The target was a DUF6036 domain-containing protein. Its binding site ran from a largely hydrophobic patch on strands and a neighbouring loop, across a second, leucine-bearing loop, to a helix and loop rich in acidic residues. Every structure and every effect on binding described here was predicted by computation, and none was measured.

Target sequence: MTVYMSPEQTKQLLHELASRMNDAGIQGFIRVVGGAAIALLNPARRLTVDIDALVLPLGSADSIIAELAEKYELPEDWINDAAKGFIPLVGLDEWIEVEVIGGVSISIASIDMLLAMKLYANRSTRDADDITFLLDACNITSVEHAQEIYERYHAQDVIKDSAVIRIEHWLASRN

Starting sequence of the 65-residue minibinder: MGDPYLIQYLLIMAAVAAGYSLKESIKIAEVIFMPVYRRIFLGPNLDETIEERIRRRRREHGLGR

A model of the two together, with the target as the first chain:
């Protein structure tokens, strides 16, 4: 059974996670990426299956995450770091603050970071819709402009051909 | 041999422990971590322009024009 979360439920779950982390004395970060981050930014993207997030310090909230899964009857991986290796290592001050609860900061990746991550993946119909939203939100004017953003977060790499074609089609459609 | 996200976290917490605000501490950690990132990932291509990088990568992927 697939469980979907609204942006409101996502915010509430993140808030309760951060609150319980703070009550446990954890000074931490919850850094949201992927579909959940896009859903919080794009009104047309109403649902996400899970929350892709980096929760720091690593492993610190594992028991709290399990307790919340039980409380709200969510899958054990309702929040997970499967995308960890794709989260940018630069731009620590570019994350968009959602909320700070005591010693715990909740943030989402910037639209530039999200665009770069989606252009790297570019694998599904959902990626196509998310990329279209992000190209518009970032006000992309050329493939070179998109490449400049992409390589800030993917050093010494070039946007894959299928993604370049998608950007070109989007640019042409704006005329 | 460390997890880069753990290194960034520890840098932030070290700055907090030194008395900086969280916002300042994140900025300090970024400044300290950036030279490491540049050395590891940019290396011999450090001064390459965006156009040169695109052209180089396209040649490497067989798109040399």
């Amino acid at each position: 059974m697939t469980v979907y979360m609204s942006p409101e439920q996502t915010k509430q779950l993140l808030h309760e996670l951060a609150s319980r982390m703070n009550d446990a004395g954890i000074q931490g970060f919850i850094r949201v990426v992927g579909g959940a981050a896009i859903a919080l930014l794009n009104p047309a993207r109403r649902l996400t299956v899970d929350i892709d997030a980096l929760v720091l310090p690593l492993g610190s909230a594992d028991s709290i995450i399990a307790e919340l899964a039980e409380k709200y009857e969510l899958p054990e991986d309702w929040i997970n770091d499967a995308a960890k290796g794709f989260i940018p290592l630069v731009g620590l001050d570019e994350w968009i603050e959602v909320e700070v609860i005591g010693g715990v900061s909740i943030s989402i990746a910037s639209i530039d970071m999200l665009l770069a991550m989606k252009l790297y993946a570019n694998r599904s119909t959902r990626d196509a819709d998310d990329i279209t939203f992000l190209l518009d939100a970032c006000n992309i004017t050329s493939v070179e402009h998109a490449q400049e953003i992409y390589e800030r977060y993917h050093a010494q790499d070039v946007i894959k051909d299928s993604a370049v074609i998608r950007i070109e089609h989007w640019l042409a459609s704006r005329n | 041999m460390g997890d880069p996200y753990l290194i960034q976290y520890l840098l932030i917490m070290a700055a907090v422990a030194a008395g900086y605000s969280l916002k300042e501490s994140i900025k300090i950690a970024e400044v300290i971590f950036m030279p490491v990132y540049r050395r590891i990932f940019l290396g011999p291509n450090l001064d390459e322009t965006i156009e040169e990088r695109i052209r180089r990568r396209r040649r490497e992927h067989g798109l040399g024009r």

In the starting model, binder helix 1 lay against target Phe29, Leu54 to Pro57 and the loop around Leu89. Helix 2 followed that loop to target Asp93, and helix 3 faced the region from target Gln147 to Val158. All substitutions below were in the binder, and each design was made from, and compared with, the best design so far.

The first design, p.Gln8Met, scored far below the start. Binder Gln8, in helix 1, had hydrogen bonded to the backbone of target Leu89 and rested against Leu92. Methionine has no amide to make that bond, a likely reason for the drop, although the variant could not be placed reliably on the target.

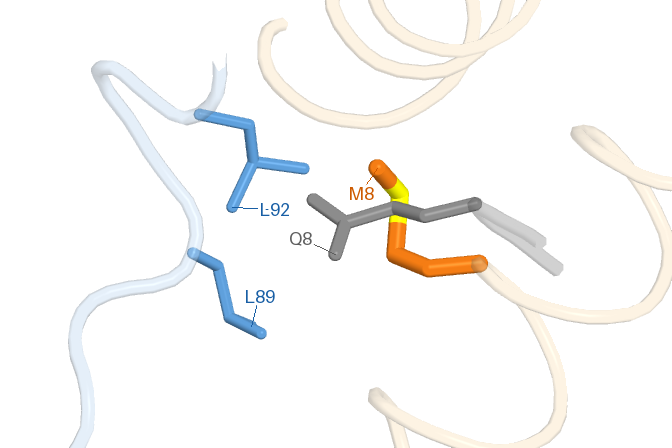
Binder p.Gln8Met beside target Leu89 and Leu92, with the old side chain in gray, the new one in orange and target residues in blue. Dashes in these pictures mark polar contacts in a single prediction; some don't hold up in repeat predictions, and the text doesn't count them.

The pair p.Asp3Leu + p.Glu30Ile also scored far below the start. Binder Asp3, in the opening loop, had formed a salt bridge with target Lys84, while Glu30 in helix 2 had hydrogen bonded to the backbone of target Gly91 and Leu92. Aliphatic side chains can do neither. No dependable binding geometry emerged, and the loss could not be assigned to either substitution alone.

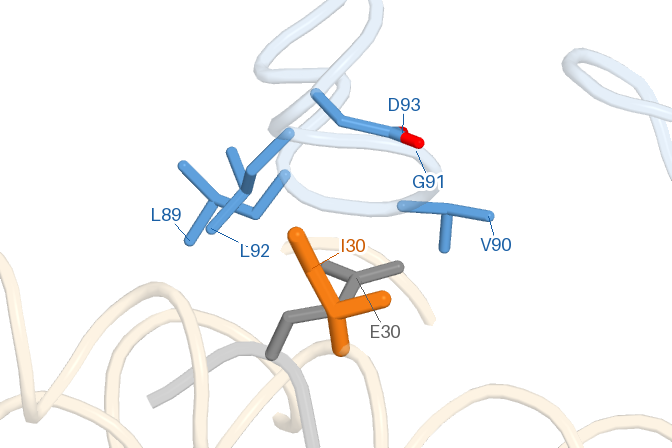
Binder p.Glu30Ile beside the target loop from Leu89 to Asp93.

With p.Glu30His + p.Arg57Lys, the score fell far below that of the start. This design again replaced the binder carboxylate that held the target loop. It also removed binder Arg57 in helix 3, which had bonded to the backbone of target Gln156, paired with Asp157 and touched Val158. The modelled complex was too uncertain to show what either new residue did.

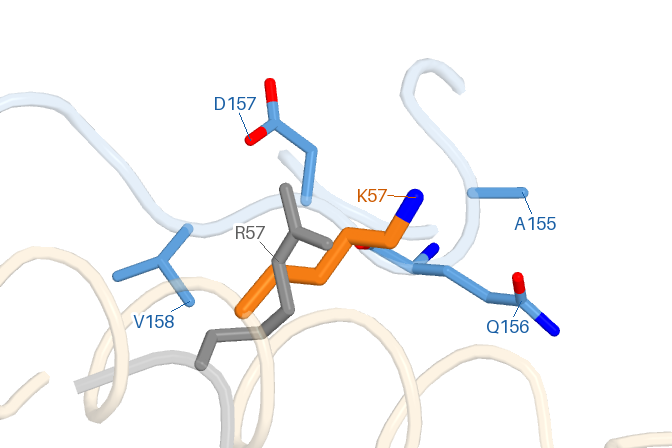
Binder p.Arg57Lys, with the variant laid onto the earlier pose, near target Ala155 to Val158.

The substitution p.Arg53Asn scored about level with the start and was not kept. Binder Arg53, in helix 3, had made a salt bridge with target Glu151, whereas the shorter, neutral asparagine found no lasting partner. Helix 2 also lost contacts with target Leu89 and Val90. The unchanged score suggested that this salt bridge added little to predicted binding.

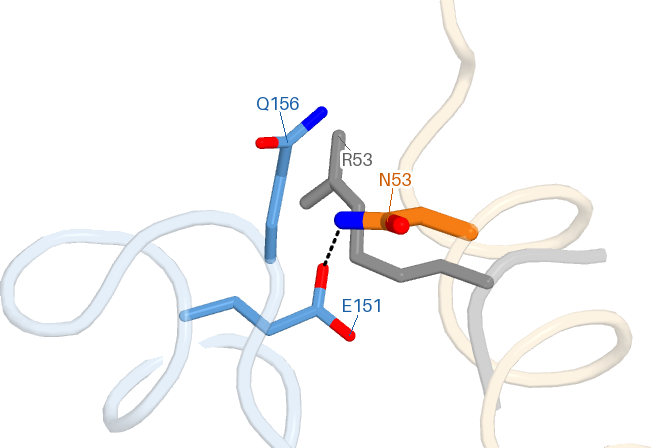
Binder p.Arg53Asn near target Glu151 and Gln156.

Next, p.Phe41Val + p.Arg57Lys scored above the start and became the best design so far. Binder Phe41, late in helix 2, had leaned on target Leu89 and made a backbone hydrogen bond to Gln156; the smaller valine only grazed Ala155 and Gln156. Binder Lys57 stayed against target Asp157 without arginine's salt bridge or hydrogen bond, and binder Ile54 left target Gln147. These thinner contacts did not explain the gain, and neither substitution was tested alone. Lys57 was evidently tolerable here, which cast suspicion on His30 in the earlier pair.

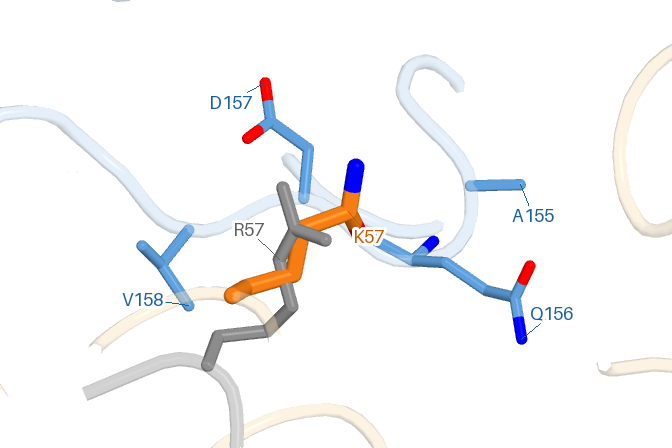
Binder p.Arg57Lys beside target Ala155, Gln156, Asp157 and Val158.

Adding p.Leu6Gln gave a score above the best design so far, and it was carried forward. Binder Leu6, in helix 1, had made no consistent contact. Glutamine lay against target Pro57 and Leu58 and hydrogen bonded to the Leu58 backbone, while binder Glu30 gained a contact with target Val90. An exposed loop backbone offers polar groups that an amide can use and leucine cannot, which probably accounted for the improvement.

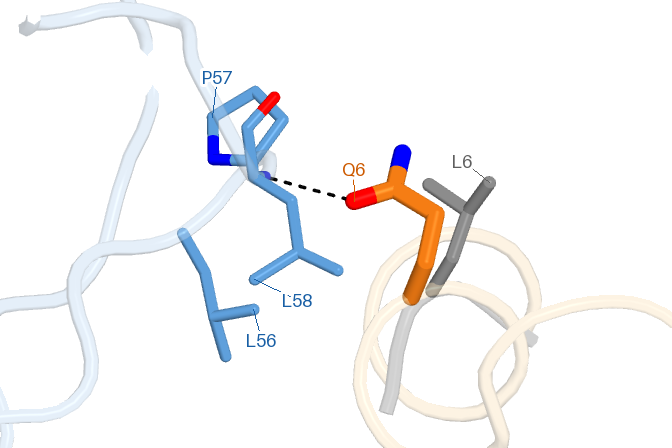
Binder p.Leu6Gln beside target Leu56, Pro57 and Leu58.

The combination p.Phe33Ser + p.Val41Trp scored below the best design so far. Binder Phe33, in helix 2, had covered target Leu89, and the small, polar serine no longer reached it. Tryptophan at binder position 41 touched target Ala155, as valine had by then, so its bulk brought no new partner. Contacts with target Gly91, Leu92 and Asp93 were also lost, although one with Val90 returned. Looser packing on this loop was a plausible cause, but the two substitutions were not separated.

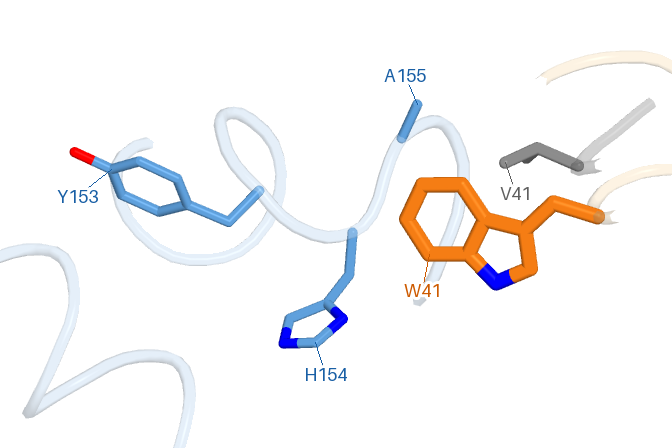
Binder p.Val41Trp near target Tyr153, His154 and Ala155.

The design with p.Tyr9Leu came out far below the best design so far. Binder Tyr9, in helix 1, had sat against target Phe29, Leu56 and Pro57 and hydrogen bonded to the backbone of Gln27. The variant had no trustworthy placement. Leucine is hydrophobic too, but it probably could not cover this patch as a broad, flat ring did.

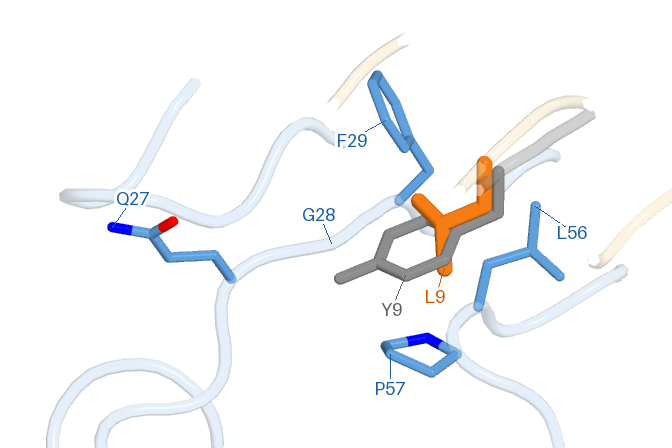
Binder p.Tyr9Leu among target Gln27, Gly28, Phe29, Leu56 and Pro57.

Back at position 6, p.Gln6Arg scored below the best design so far. Arginine still touched target Leu58 but lost glutamine's hydrogen bond to its backbone and the contact with Pro57. Since glutamine outscored both leucine and arginine, the position seemed to favor a polar group of the right reach over hydrophobicity or length.

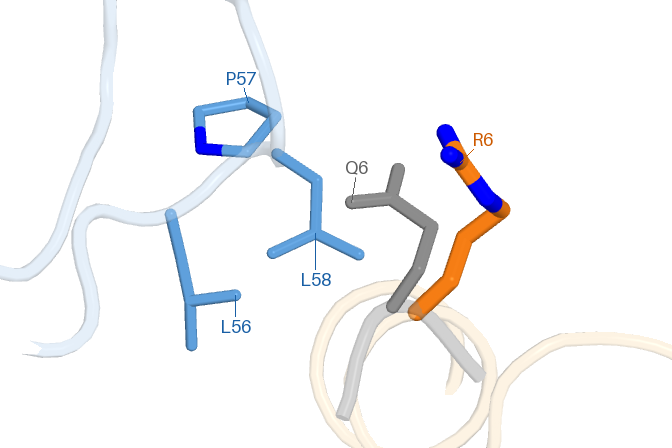
Binder p.Gln6Arg beside target Leu56, Pro57 and Leu58.

At the binder's C terminus, p.Arg65Tyr left the score essentially unchanged and was not retained. Neither residue held a steady contact with the target. Helix 3 gained contacts with target Gln156, Asp157 and Lys160, and binder Glu30 lost its packing against target Gly91, with no apparent net effect.

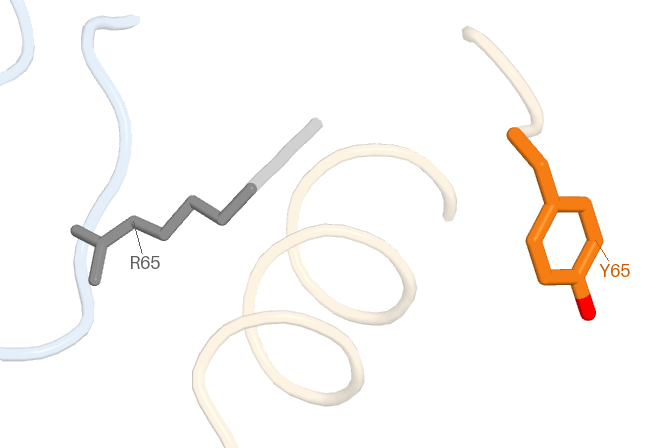
Binder p.Arg65Tyr, with the old binder laid onto the new pose and no target residue close enough to be drawn.

In helix 1, p.Tyr5Met scored below the best design so far. Methionine kept the packing of binder Tyr5 against target Leu54, Lys84, Ile87 and Leu89, but lost the hydrogen bonds to the backbone of Lys84 and Ile87. This pocket therefore appeared to reward a side chain that both filled it and satisfied its backbone polar groups.

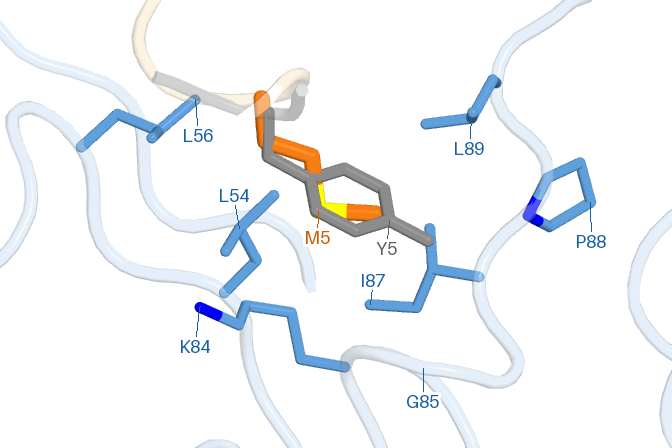
Binder p.Tyr5Met among target residues including Leu54, Lys84, Ile87 and Leu89.

The substitution p.Asp47Leu scored on a par with the best design so far and was set aside. Binder position 47 lay in the loop between helices 2 and 3, where neither side chain engaged the target. A salt bridge appeared between binder Lys57 and target Asp157 without a clear benefit.

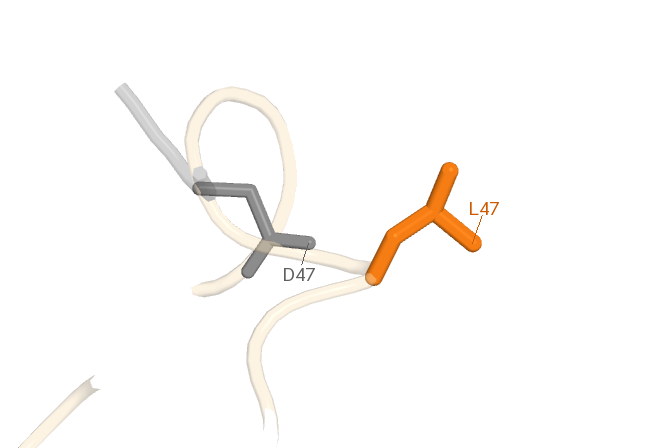
Binder p.Asp47Leu, with the old binder laid onto the new pose and no target residue near enough to show.

With p.Arg53His, the score rose above the best design so far, and the substitution was kept. By this stage binder Arg53 had no stable target contact. Histidine hydrogen bonded to the backbone of target Ala155 and Gln156, binder Ile54 settled against target Ala155, and binder Arg58 paired with target Glu144, although Glu30 lost its packing on target Gly91. The compact imidazole may have anchored helix 3 in a way that asparagine, tried in an earlier background, had not.

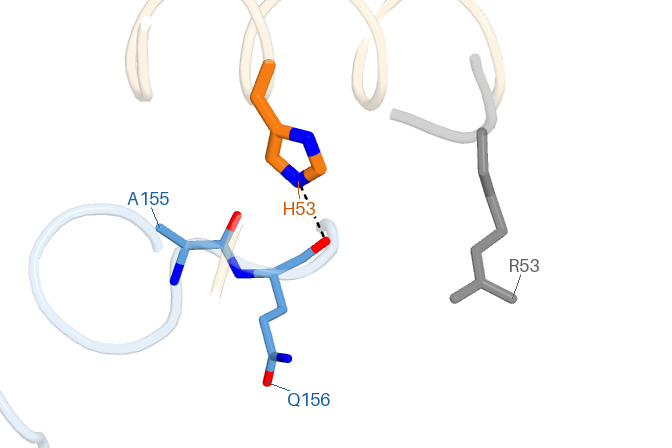
Binder p.Arg53His beside target Ala155 and Gln156, with the old binder laid onto the new pose.

One helical turn along, p.Lys57His scored below the new best design so far. Binder Lys57 had only brushed target Gln156 to Val158, and histidine made no lasting contact. The binder shifted, gaining a contact between its Ile40 and target Leu89 but losing the His53 hydrogen bonds and the packing of Val41 on target Ala155. The cost thus seemed indirect, arising from disturbed neighbours.

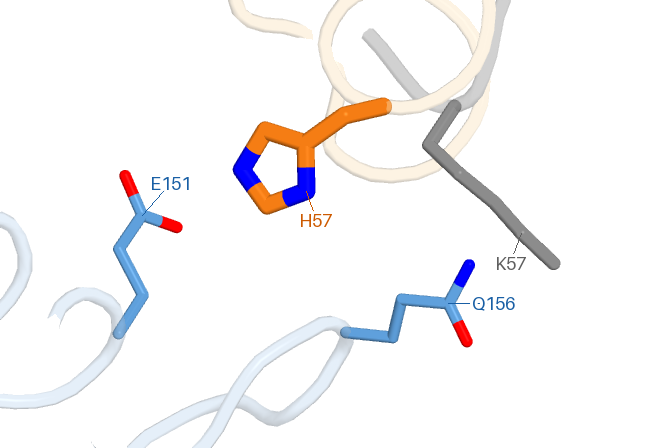
Binder p.Lys57His near target Glu151 and Gln156, with the old binder laid onto the new pose.

On its own, p.Phe33Met scored below the best design so far. Methionine did not maintain the ring's contact with target Leu89. Binder contacts with target Leu92, Asp93 and Asp161 also went, while one with Asp157 appeared. Together with the earlier serine design, this suggested that a flexible or small side chain was a poor stand-in for the aromatic ring.

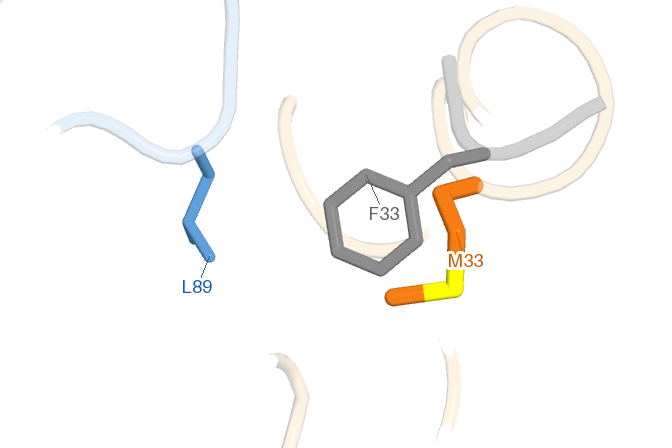
Binder p.Phe33Met beside target Leu89.

The design carrying p.Tyr9Phe roughly tied with the best design so far, so tyrosine stayed. Phenylalanine lost the hydrogen bond to target Gln27 but still lay against Phe29, Leu56 and Pro57, and touched Gly28 as well. Set beside the large drop with leucine, this pointed to the ring as the important feature and the hydroxyl as dispensable.

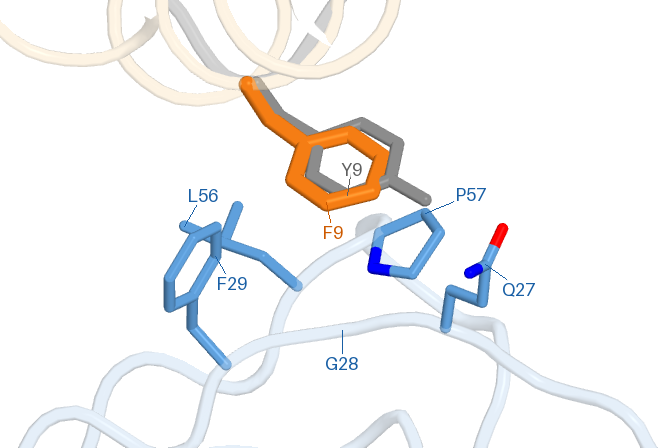
Binder p.Tyr9Phe among target Gln27, Gly28, Phe29, Leu56 and Pro57.

The pair p.Glu30Lys + p.His53Tyr scored below the best design so far. Binder Glu30 had sat close to the like charge of target Asp93; lysine formed a salt bridge there but gave up the hydrogen bond to the Gly91 backbone. Binder Tyr53 rested against target Ala155 and Gln156 without histidine's hydrogen bonds. Among other rearrangements, binder Phe33 left target Leu89. The lost backbone bonds may have outweighed the better charge match, though neither substitution could be blamed alone.

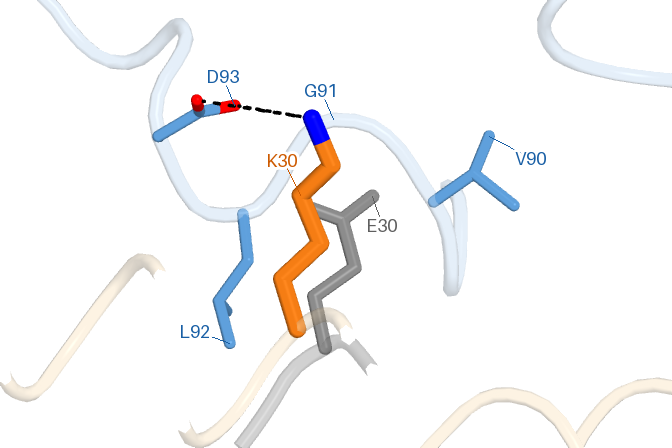
Binder p.Glu30Lys beside target Val90, Gly91, Leu92 and Asp93.

The best design overall carried p.Leu6Gln + p.Phe41Val + p.Arg53His + p.Arg57Lys. It scored far above the start, and its interface was predicted with confidence.

Final sequence: MGDPYQIQYLLIMAAVAAGYSLKESIKIAEVIFMPVYRRIVLGPNLDETIEEHIRRKRREHGLGR

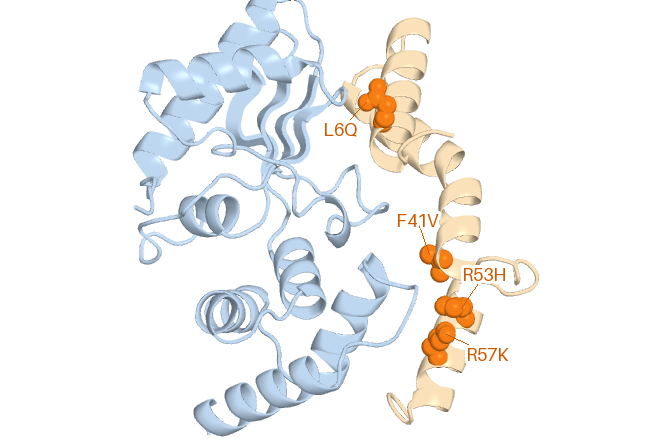
The final complex, with the target in pale blue, the binder in pale orange and the side chains that differ from the start as orange spheres.

The predictions favored a binder that combined hydrophobic packing with hydrogen bonds to the target's exposed backbone. Helix 1 carried much of the interface, with tyrosine at position 5 for the pocket by target Lys84 and Ile87, glutamines at 6 and 8 for the backbone of target Leu58 and Leu89, and an aromatic ring at 9 over target Phe29. In helix 2, they favored phenylalanine at 33 against target Leu89 and probably glutamate at 30, which was only ever changed in pairs. In helix 3, histidine at 53 suited the backbone of target Ala155 and Gln156, and lysine at 57 did well together with valine at 41 in helix 2.

The changes to avoid, by these predictions, were removing the rings at binder positions 9 and 33, giving up the backbone hydrogen bonds made from 5, 6 and 8, and placing histidine at 57. Extra salt bridges did not reliably improve predicted binding, and substitutions at the non-contacting positions 47 and 65 made little difference.